The target is a response regulator transcription factor from the Terrabacteria group, possibly just one domain of it.

Target sequence: MRAPAEEQLSGREIEVLTLVAQGQSNKDIAKQLHISTATVKTHLIHIYGKLGVSDRTAAVTTALEKGILRLNKS

Starting nanobody, numbered sequentially along the chain: QVQLVQSGGGLVQAGGSLRLSCAASVRIIIFQIVGWYRQAPGKQRELVADIDVLGGTKYADSGKGRFTISRDNAKNTVYLQMNRLKPEDTAVYYCHADFYYGGSEDAWGQGTQVTVSS

In silico complex, binder last:
Amino acid sequence: MRAPAEEQLSGREIEVLTLVAQGQSNKDIAKQLHISTATVKTHLIHIYGKLGVSDRTAAVTTALEKGILRLNKS
Amino acid sequence: QVQLVQSGGGLVQAGGSLRLSCAASVRIIIFQIVGWYRQAPGKQRELVADIDVLGGTKYADSGKGRFTISRDNAKNTVYLQMNRLKPEDTAVYYCHADFYYGGSEDAWGQGTQVTVSS
Repeated sequence: MRAPAEEQLSGREIEVLTLVAQGQSNKDIAKQLHISTATVKTHLIHIYGKLGVSDRTAAVTTALEKGILRLNKS
Repeated sequence: QVQLVQSGGGLVQAGGSLRLSCAASVRIIIFQIVGWYRQAPGKQRELVADIDVLGGTKYADSGKGRFTISRDNAKNTVYLQMNRLKPEDTAVYYCHADFYYGGSEDAWGQGTQVTVSS
């Protein structure tokens, strides 16, 4: 299977991933974004695929390494 | 146009406390890095505190131990709790946030005056 070099996350996917990084549950993410938990799970599946990972921790770590999520500088 | 709406501030006696708030005005915005800066007359704007996506906090030496930045995820609001205020804390305080909204963007709040009297 051939895939593009790297597919960018959508704005909603970045929002979902940011809330994941903040430690929110799927239920809390759904409430905050005014969407269903099923929709949150769908976004996570797409995020994992785009980042080449299989879980929330790896997704956050990879996003930080790629500069998609940013930490403050000391 | 995304605006950051600040509240809190005002006049307080030395030793007192204030809490500043910062929230997006127009729709749900998910902050990545958000923080507070201050500017006293004749001085450059300086970082006071910020909080990153993982909850990591950074404080300027001038407020270390007295100021606390925090985030309320349910309200998508960031706070600066300022305790044991000193006259030298007198300044206009601005929040600043990085966020995603059709691309990477940032915004500044309108500013709020904090005045600490002796």

Every structure and binding outcome here is a prediction, and nothing has been measured.

Q: Binder I33, in CDR1, packs against target R70 and L71, while K58, in CDR2, hydrogen-bonds to the backbone of target K73. How does I33Y/K58N compare with its parent, the starting design?

A: It comes out far behind in the prediction and is dropped. The mutant has no reliable pose. Tyrosine may crowd the space that isoleucine fills, or the shorter asparagine may fail to reach the target.

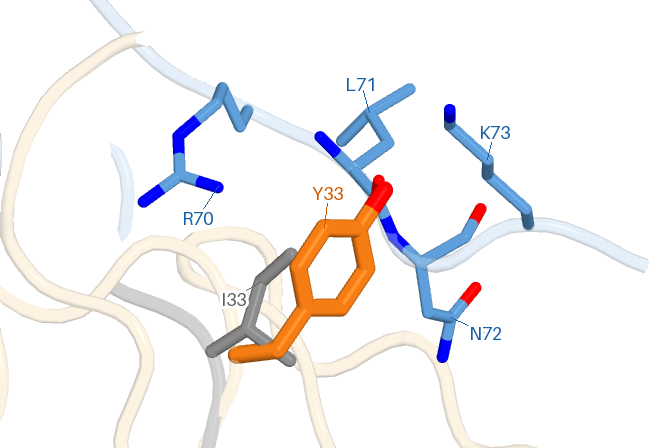
I33Y is overlaid on the parent's pose near target R70, L71 and N72, with the old side chain gray, the new one orange and target residues blue. These views use one predicted model apiece and draw its polar contacts as dashes; the discussion ignores those that don't recur across predictions.

Q: In CDR2, binder D50 hydrogen-bonds to target N72, and L54 rests against target A21 and L71. What does D50H/L54R do?

A: Predicted binding is sharply reduced, leaving no dependable complex, so the parent stays. Arginine brings charge to a nonpolar contact, and histidine changes the shape of a hydrogen-bonding partner. Either could be responsible.

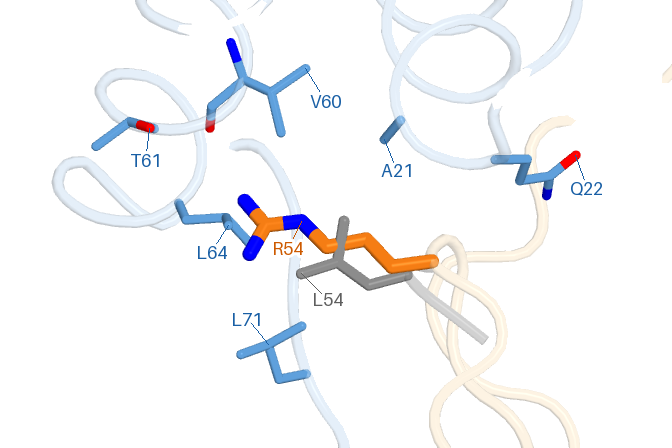
L54R is overlaid on the parent's pose near target A21, Q22 and L71.

Q: Binder I30 lies against target E15, T18, L19 and L33. Binder D52 touches target L71 and hydrogen-bonds to the backbone of N72. How does I30K/D52A fare?

A: The calculation strongly disfavors it and cannot place it with confidence. Alanine cannot make aspartate's side-chain hydrogen bond, and lysine probably suits the target's leucines poorly, even with acidic E15 nearby. The parent is kept.

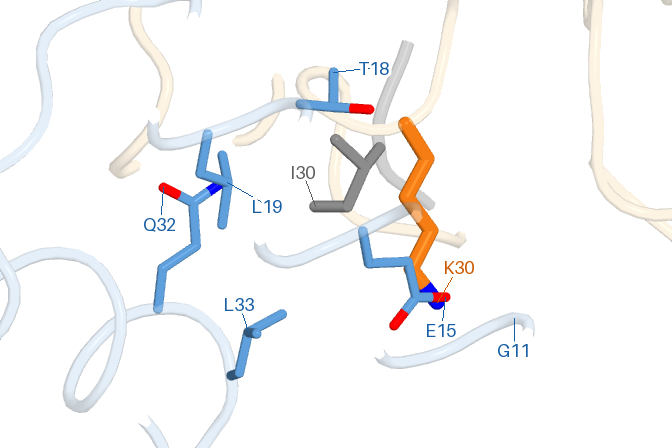
I30K is overlaid on the parent's pose near target E15, T18, L19 and L33.

Q: The backbone of binder F31 hydrogen-bonds to target Q22, D52 holds target N72, and V53 packs against target T18 and L69. What follows from F31M/D52N/V53S?

A: This mutant is computed to be highly unfavorable, with an uncertain pose, and is discarded. Serine gives up nonpolar surface, while asparagine keeps aspartate's size but may accept a backbone hydrogen bond less well. The three effects cannot be separated.

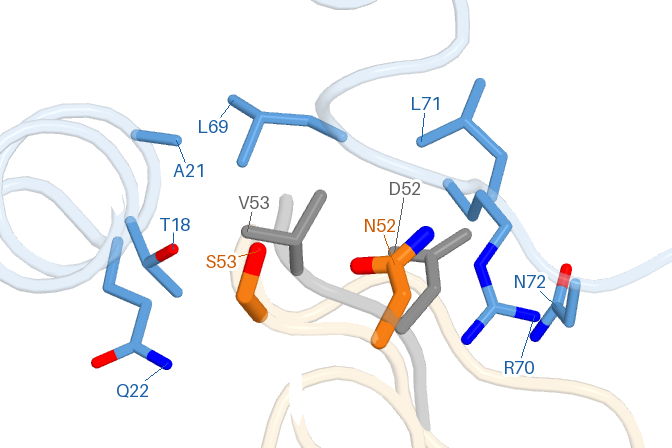
V53S and D52N are overlaid on the parent's pose near target T18, L69 and N72.

Q: Binder G56 makes a backbone hydrogen bond to target N72. In CDR3, D98 forms a salt bridge with target R70, and Y100 covers target G11 and I14. What about G56S/D98N/Y100D?

A: It falls far behind the parent in the prediction, without a credible pose, and is set aside. Replacing an aromatic ring with a small charged group beside hydrophobic I14 is one plausible cause, though no mutant tests it alone.

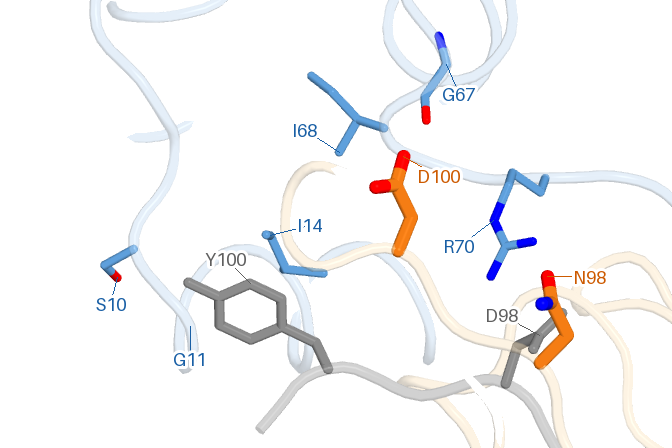
Y100D and D98N are overlaid on the parent's pose near target G11, I14 and R70.

Q: Binder D50, K58 and D98 make polar contacts with target N72, K73 and R70, respectively. How does D50T/K58R/D98G perform?

A: Predicted binding drops steeply, no trustworthy pose emerges, and the parent remains. Threonine and arginine can both form hydrogen bonds, but their geometry may not match these partners. Glycine also removes a side chain from beside target R70.

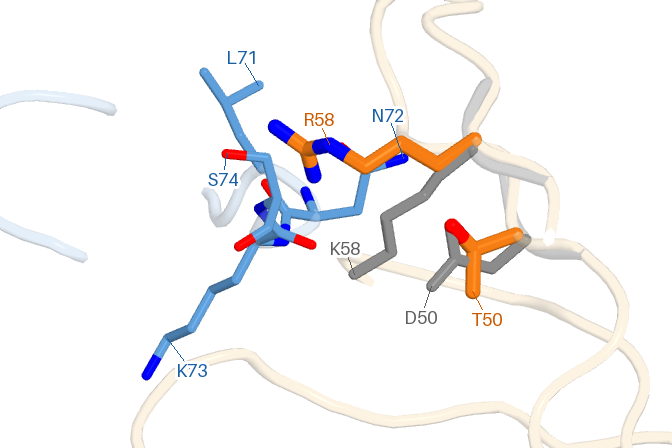
K58R and D50T are overlaid on the parent's pose near target N72 and K73.

Q: Binder Q32 touches target L69 and hydrogen-bonds to the backbone of I68 and R70. Binder I33 packs on target R70 and L71, and G56 bonds to N72. What is the effect of Q32P/I33G/G56S?

A: It is heavily disfavored by the calculation, lacks a settled pose and is dropped. Proline cannot replace glutamine's hydrogen bonds, and glycine erases the neighboring packing. Together they may also reshape CDR1.

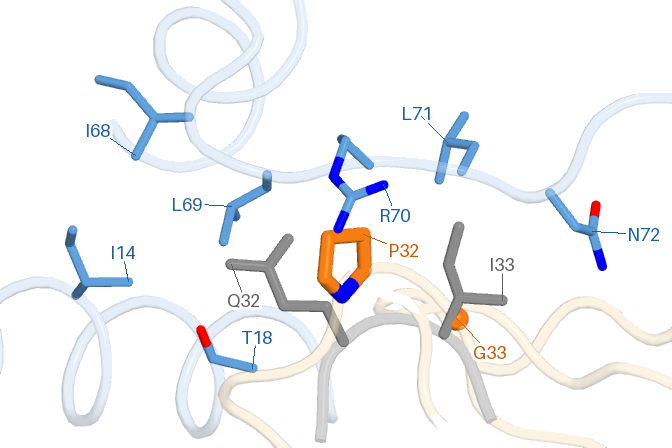
Q32P and I33G are overlaid on the parent's pose near target I68, L69, R70 and L71.

Q: Binder F31 meets target Q22 through its backbone, T57 only grazes target N72, and D98 pairs with target R70. Where does F31Y/T57I/D98Y land?

A: Predicted binding is essentially unchanged, and the parent is retained. Y31 keeps the backbone bond, I57 remains peripheral, and Y98 packs against target R70 without a salt bridge. That charge pair therefore looks dispensable, perhaps because an aromatic ring is also a reasonable partner for arginine.

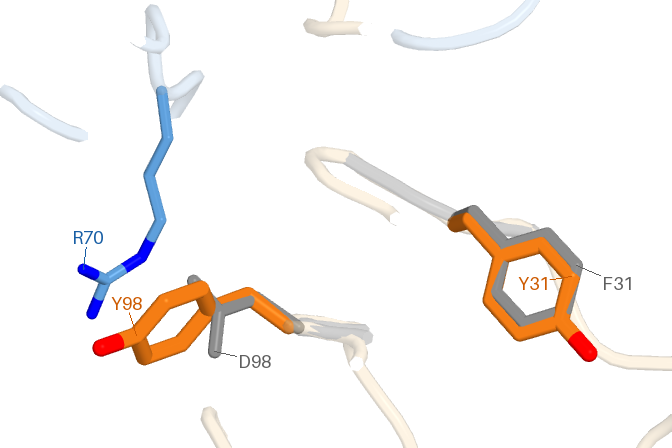
F31Y and D98Y are shown with target R70.

Q: Binder I33 and D52 both touch target L71, with I33 also against R70 and D52 bonded to N72. What happens with I33D/D52Y?

A: The mutant is computed to be very unfavorable, has no convincing pose and is not kept. It puts charge at a hydrophobic contact and a bulky ring where a short hydrogen-bond acceptor sat, so both changes are suspect.

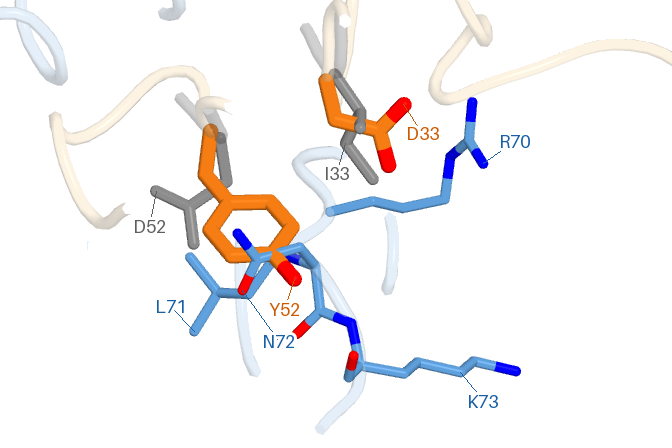
D52Y and I33D are overlaid on the parent's pose near target R70, L71 and N72.

Q: At those same binder positions, facing target R70, L71 and N72, how does I33N/D52Y fare?

A: It too comes out far behind in the prediction, with its pose unresolved, and the parent stays. A negative charge at 33 thus cannot be the whole explanation. Lost nonpolar packing there, or the shared D52Y, could account for both mutants.

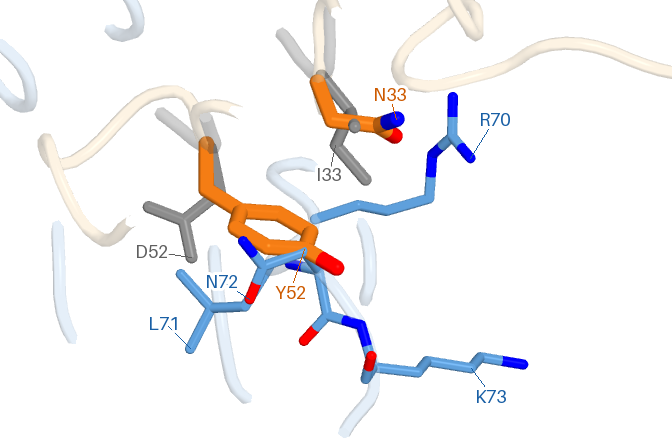
D52Y and I33N are overlaid on the parent's pose near target R70, L71 and N72.

Q: Binder G102 and E105, in CDR3, have no consistent contact with the target. What does G102E/E105K do?

A: Predicted binding is improved, and this mutant becomes the parent. Neither new residue touches the target steadily, and binder Q32 loses its packing on target L69 and its bond to the R70 backbone. The contacts do not explain the gain, which might come from loop shape or charge distribution.

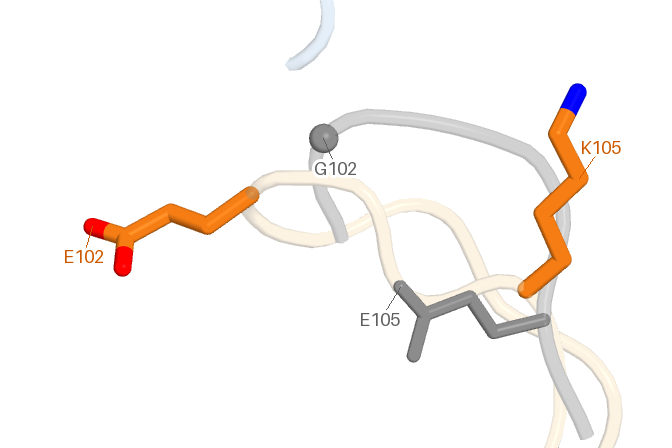
G102E and E105K are shown, with no target residue close enough to draw.

Q: In this parent, binder I29 has no steady target contact, F31 only brushes target T18 and Q22, and G56 bonds through its backbone to N72. How does I29L/F31L/G56S compare?

A: The calculation favors it, and all three changes are carried forward. L29 packs against target E15 and L19 and makes a backbone hydrogen bond to T18. L31 has no steady contact, and S56 keeps the bond to N72.

Nearby, binder I30 leaves target E15, T18 and L19 and gains G11, binder R27 reaches target E15, and Q32 regains target L69. CDR1 seems to have settled differently on the target's helix, though no single change can be credited.

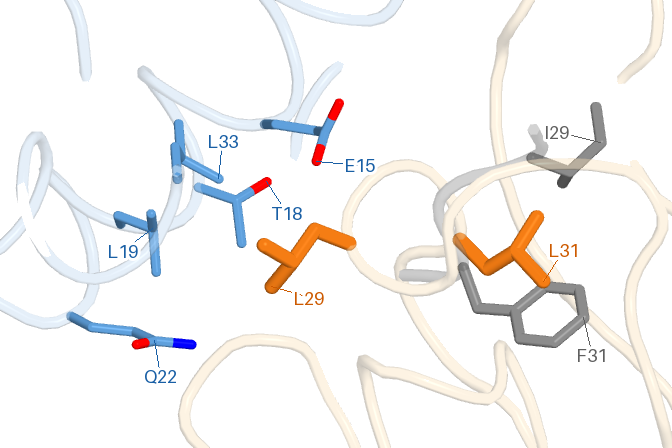
I29L and F31L are shown near target E15, T18, L19 and Q22, with the old binder overlaid on the new pose.

Q: Binder I30 now sits against target G11 and I14, D52 still holds L71 and N72, and E102 skims target Q8. What comes of I30Q/D52F/E102K?

A: A large reduction in predicted binding, with no reliable pose, leaves the parent in place. Glutamine makes a nonpolar contact polar, and phenylalanine cannot hydrogen-bond through its side chain. Every mutant replacing D52 has fared badly, although always alongside other changes.

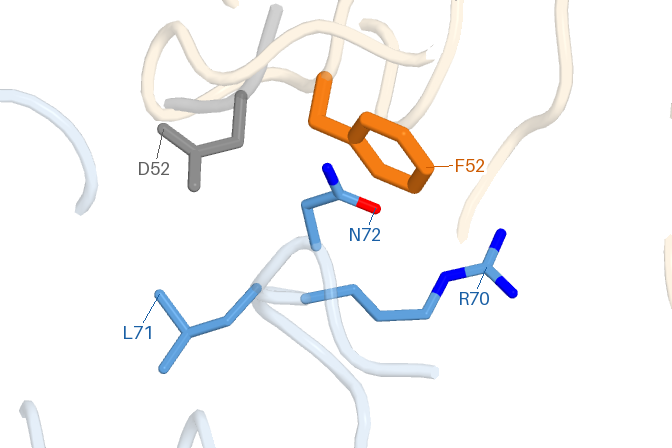
D52F is shown with target R70, L71 and N72.

Q: Binder L29 packs on target E15 and L19 and bonds to T18, while D50 hydrogen-bonds to target N72. How does L29F/D50N do?

A: It is strongly disfavored by the calculation and dropped. F29 makes only glancing contact with target E15, whereas N50 still bonds to N72. This suggests that the ring fits poorly where leucine sat, although losing the charge at 50 may also matter.

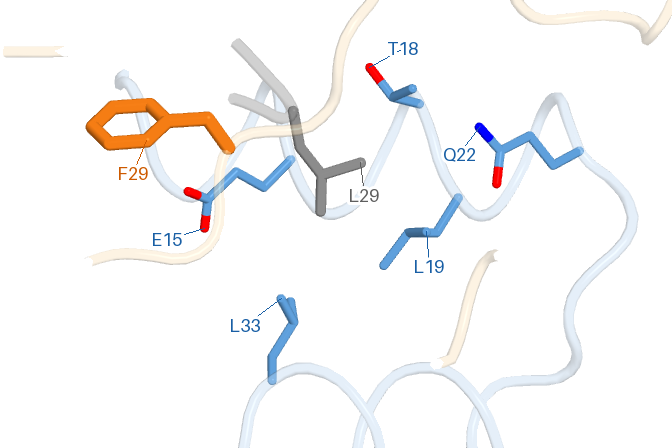
L29F is shown with target E15, T18 and L19.

Q: Binder D50 bonds to target N72, L54 packs against target A21 and L71, and F99 lightly touches target R70. What is the result of D50G/L54F/F99I?

A: The mutant ends up far behind in the prediction, so the parent stands. F54 keeps leucine's partners and I99 stays marginal, but G50 loses the hydrogen bond and binder I33 loses contact with target N72. A looser hold on N72 is the likeliest explanation.

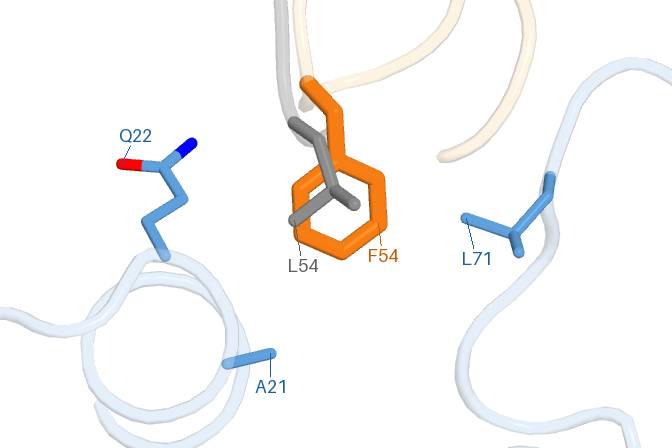
L54F is shown with target A21, Q22 and L71.

Q: Binder I28 now has no steady target contact, while V53 packs on target T18 and makes a backbone hydrogen bond to Q22. How does I28L/V53I fare?

A: It is computed to be favorable and becomes the parent. I53 keeps valine's contacts and also reaches target L69 and L71, while L28 still makes no steady contact. Binder S56 gains a hydrogen bond to target N72, and L54 loses A21. Isoleucine's extra carbon plausibly fills a hydrophobic gap, though it is not tested alone.

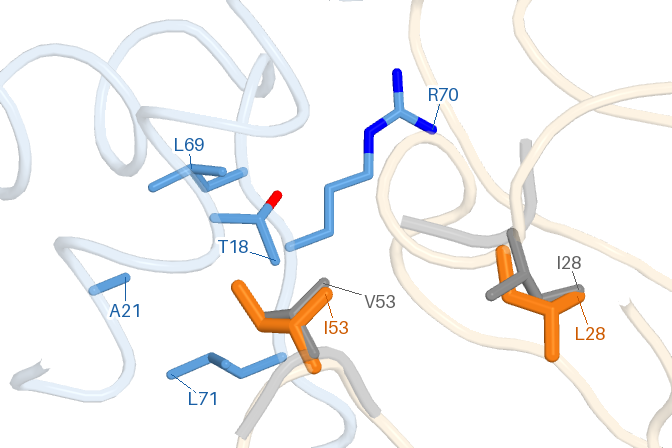
V53I and I28L are shown, with target T18, L69 and L71 among the residues drawn.

Q: Binder I33 now packs against target R70, L71 and N72, and K58 rests on N72. What does I33Y/K58Q do?

A: Predicted binding is greatly reduced, the pose becomes uncertain, and the parent is kept. This echoes I33Y/K58N and is consistent with tyrosine being too large, but both mutants also remove the lysine.

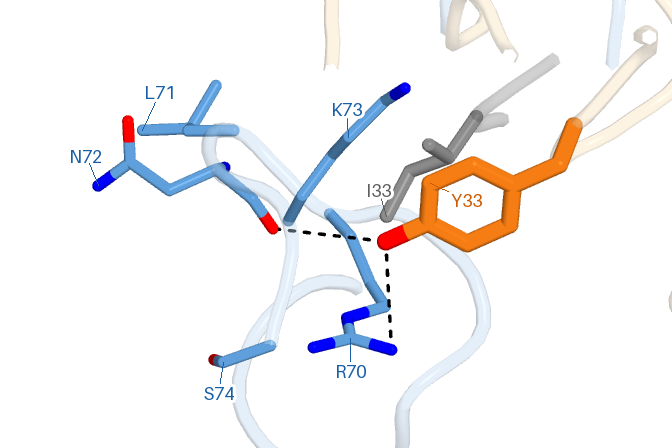
I33Y is shown with target R70, L71 and N72.

Q: Binder I53 contacts target T18, L69 and L71 and bonds through its backbone to Q22. Binder Y101 now covers target G11 and I14. How does I53P/Y101G compare?

A: The calculation disfavors it by a wide margin, and it is discarded. P53 only grazes target T18 and Q22, and G101 scarcely reaches Q8. Binder I33 also loses target L71 and N72, and D50 stops packing on N72. Stripping two hydrophobic contacts, and perhaps bending CDR2 with proline, appears to loosen the wider interface.

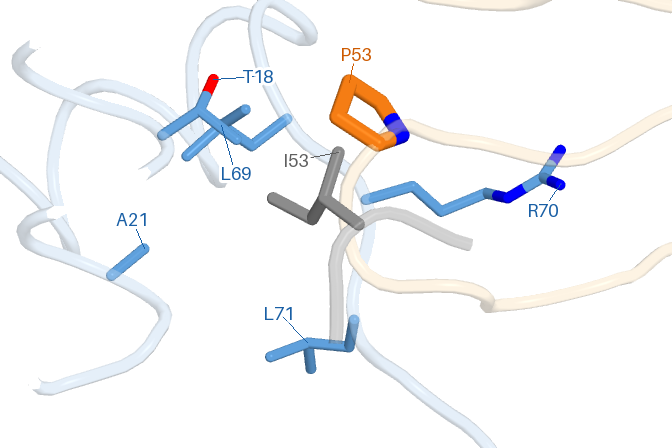
I53P is shown with target T18, L69 and L71.

The best design overall is the parent produced by I28L/V53I, which comes out far ahead of the start in the prediction and has a confidently modelled interface. It carries I28L/I29L/F31L/V53I/G56S/G102E/E105K.

Final sequence: QVQLVQSGGGLVQAGGSLRLSCAASVRLLILQIVGWYRQAPGKQRELVADIDILGSTKYADSGKGRFTISRDNAKNTVYLQMNRLKPEDTAVYYCHADFYYEGSKDAWGQGTQVTVSS

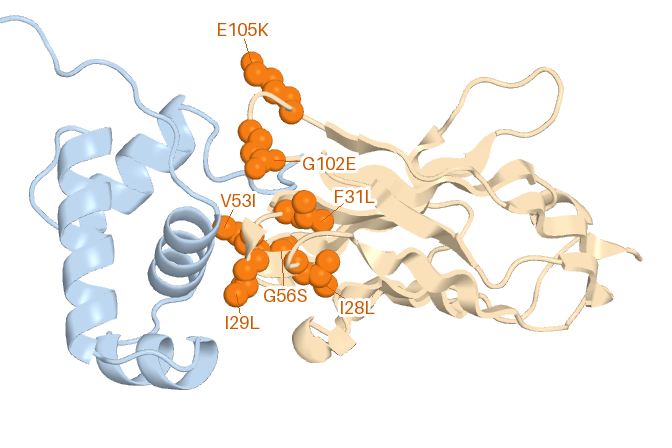
The final complex is shown with the target pale blue, the binder pale orange and side chains that differ from the start as orange spheres.

On the target's helical face, the predictions favor hydrophobic side chains of the right size: binder L29 against target E15, T18 and L19, I30 near G11, and Y101 over G11 and I14. Binder I53 bridges target T18 to L69 and L71, with L54 beside it. At the edge, binder R27 forms a salt bridge with target E15.

Along the target's loop from I68 to N72, they favor isoleucine at binder 33 among short hydrogen-bonding groups: Q32 for the R70 backbone, and D50, D52 and S56 around N72. Binder K58 also packs on N72, and the backbones of F99 and K105 bond to target R70. Binder positions 31, 57 and 98 appear more tolerant.

The predictions argue against aromatic rings at binder 29, 33 and 52, proline at 32 or 53, polar or charged replacements at the hydrophobic contacts, and giving up D50 or D52. Because every mutant combines changes, these preferences for individual positions remain inferences.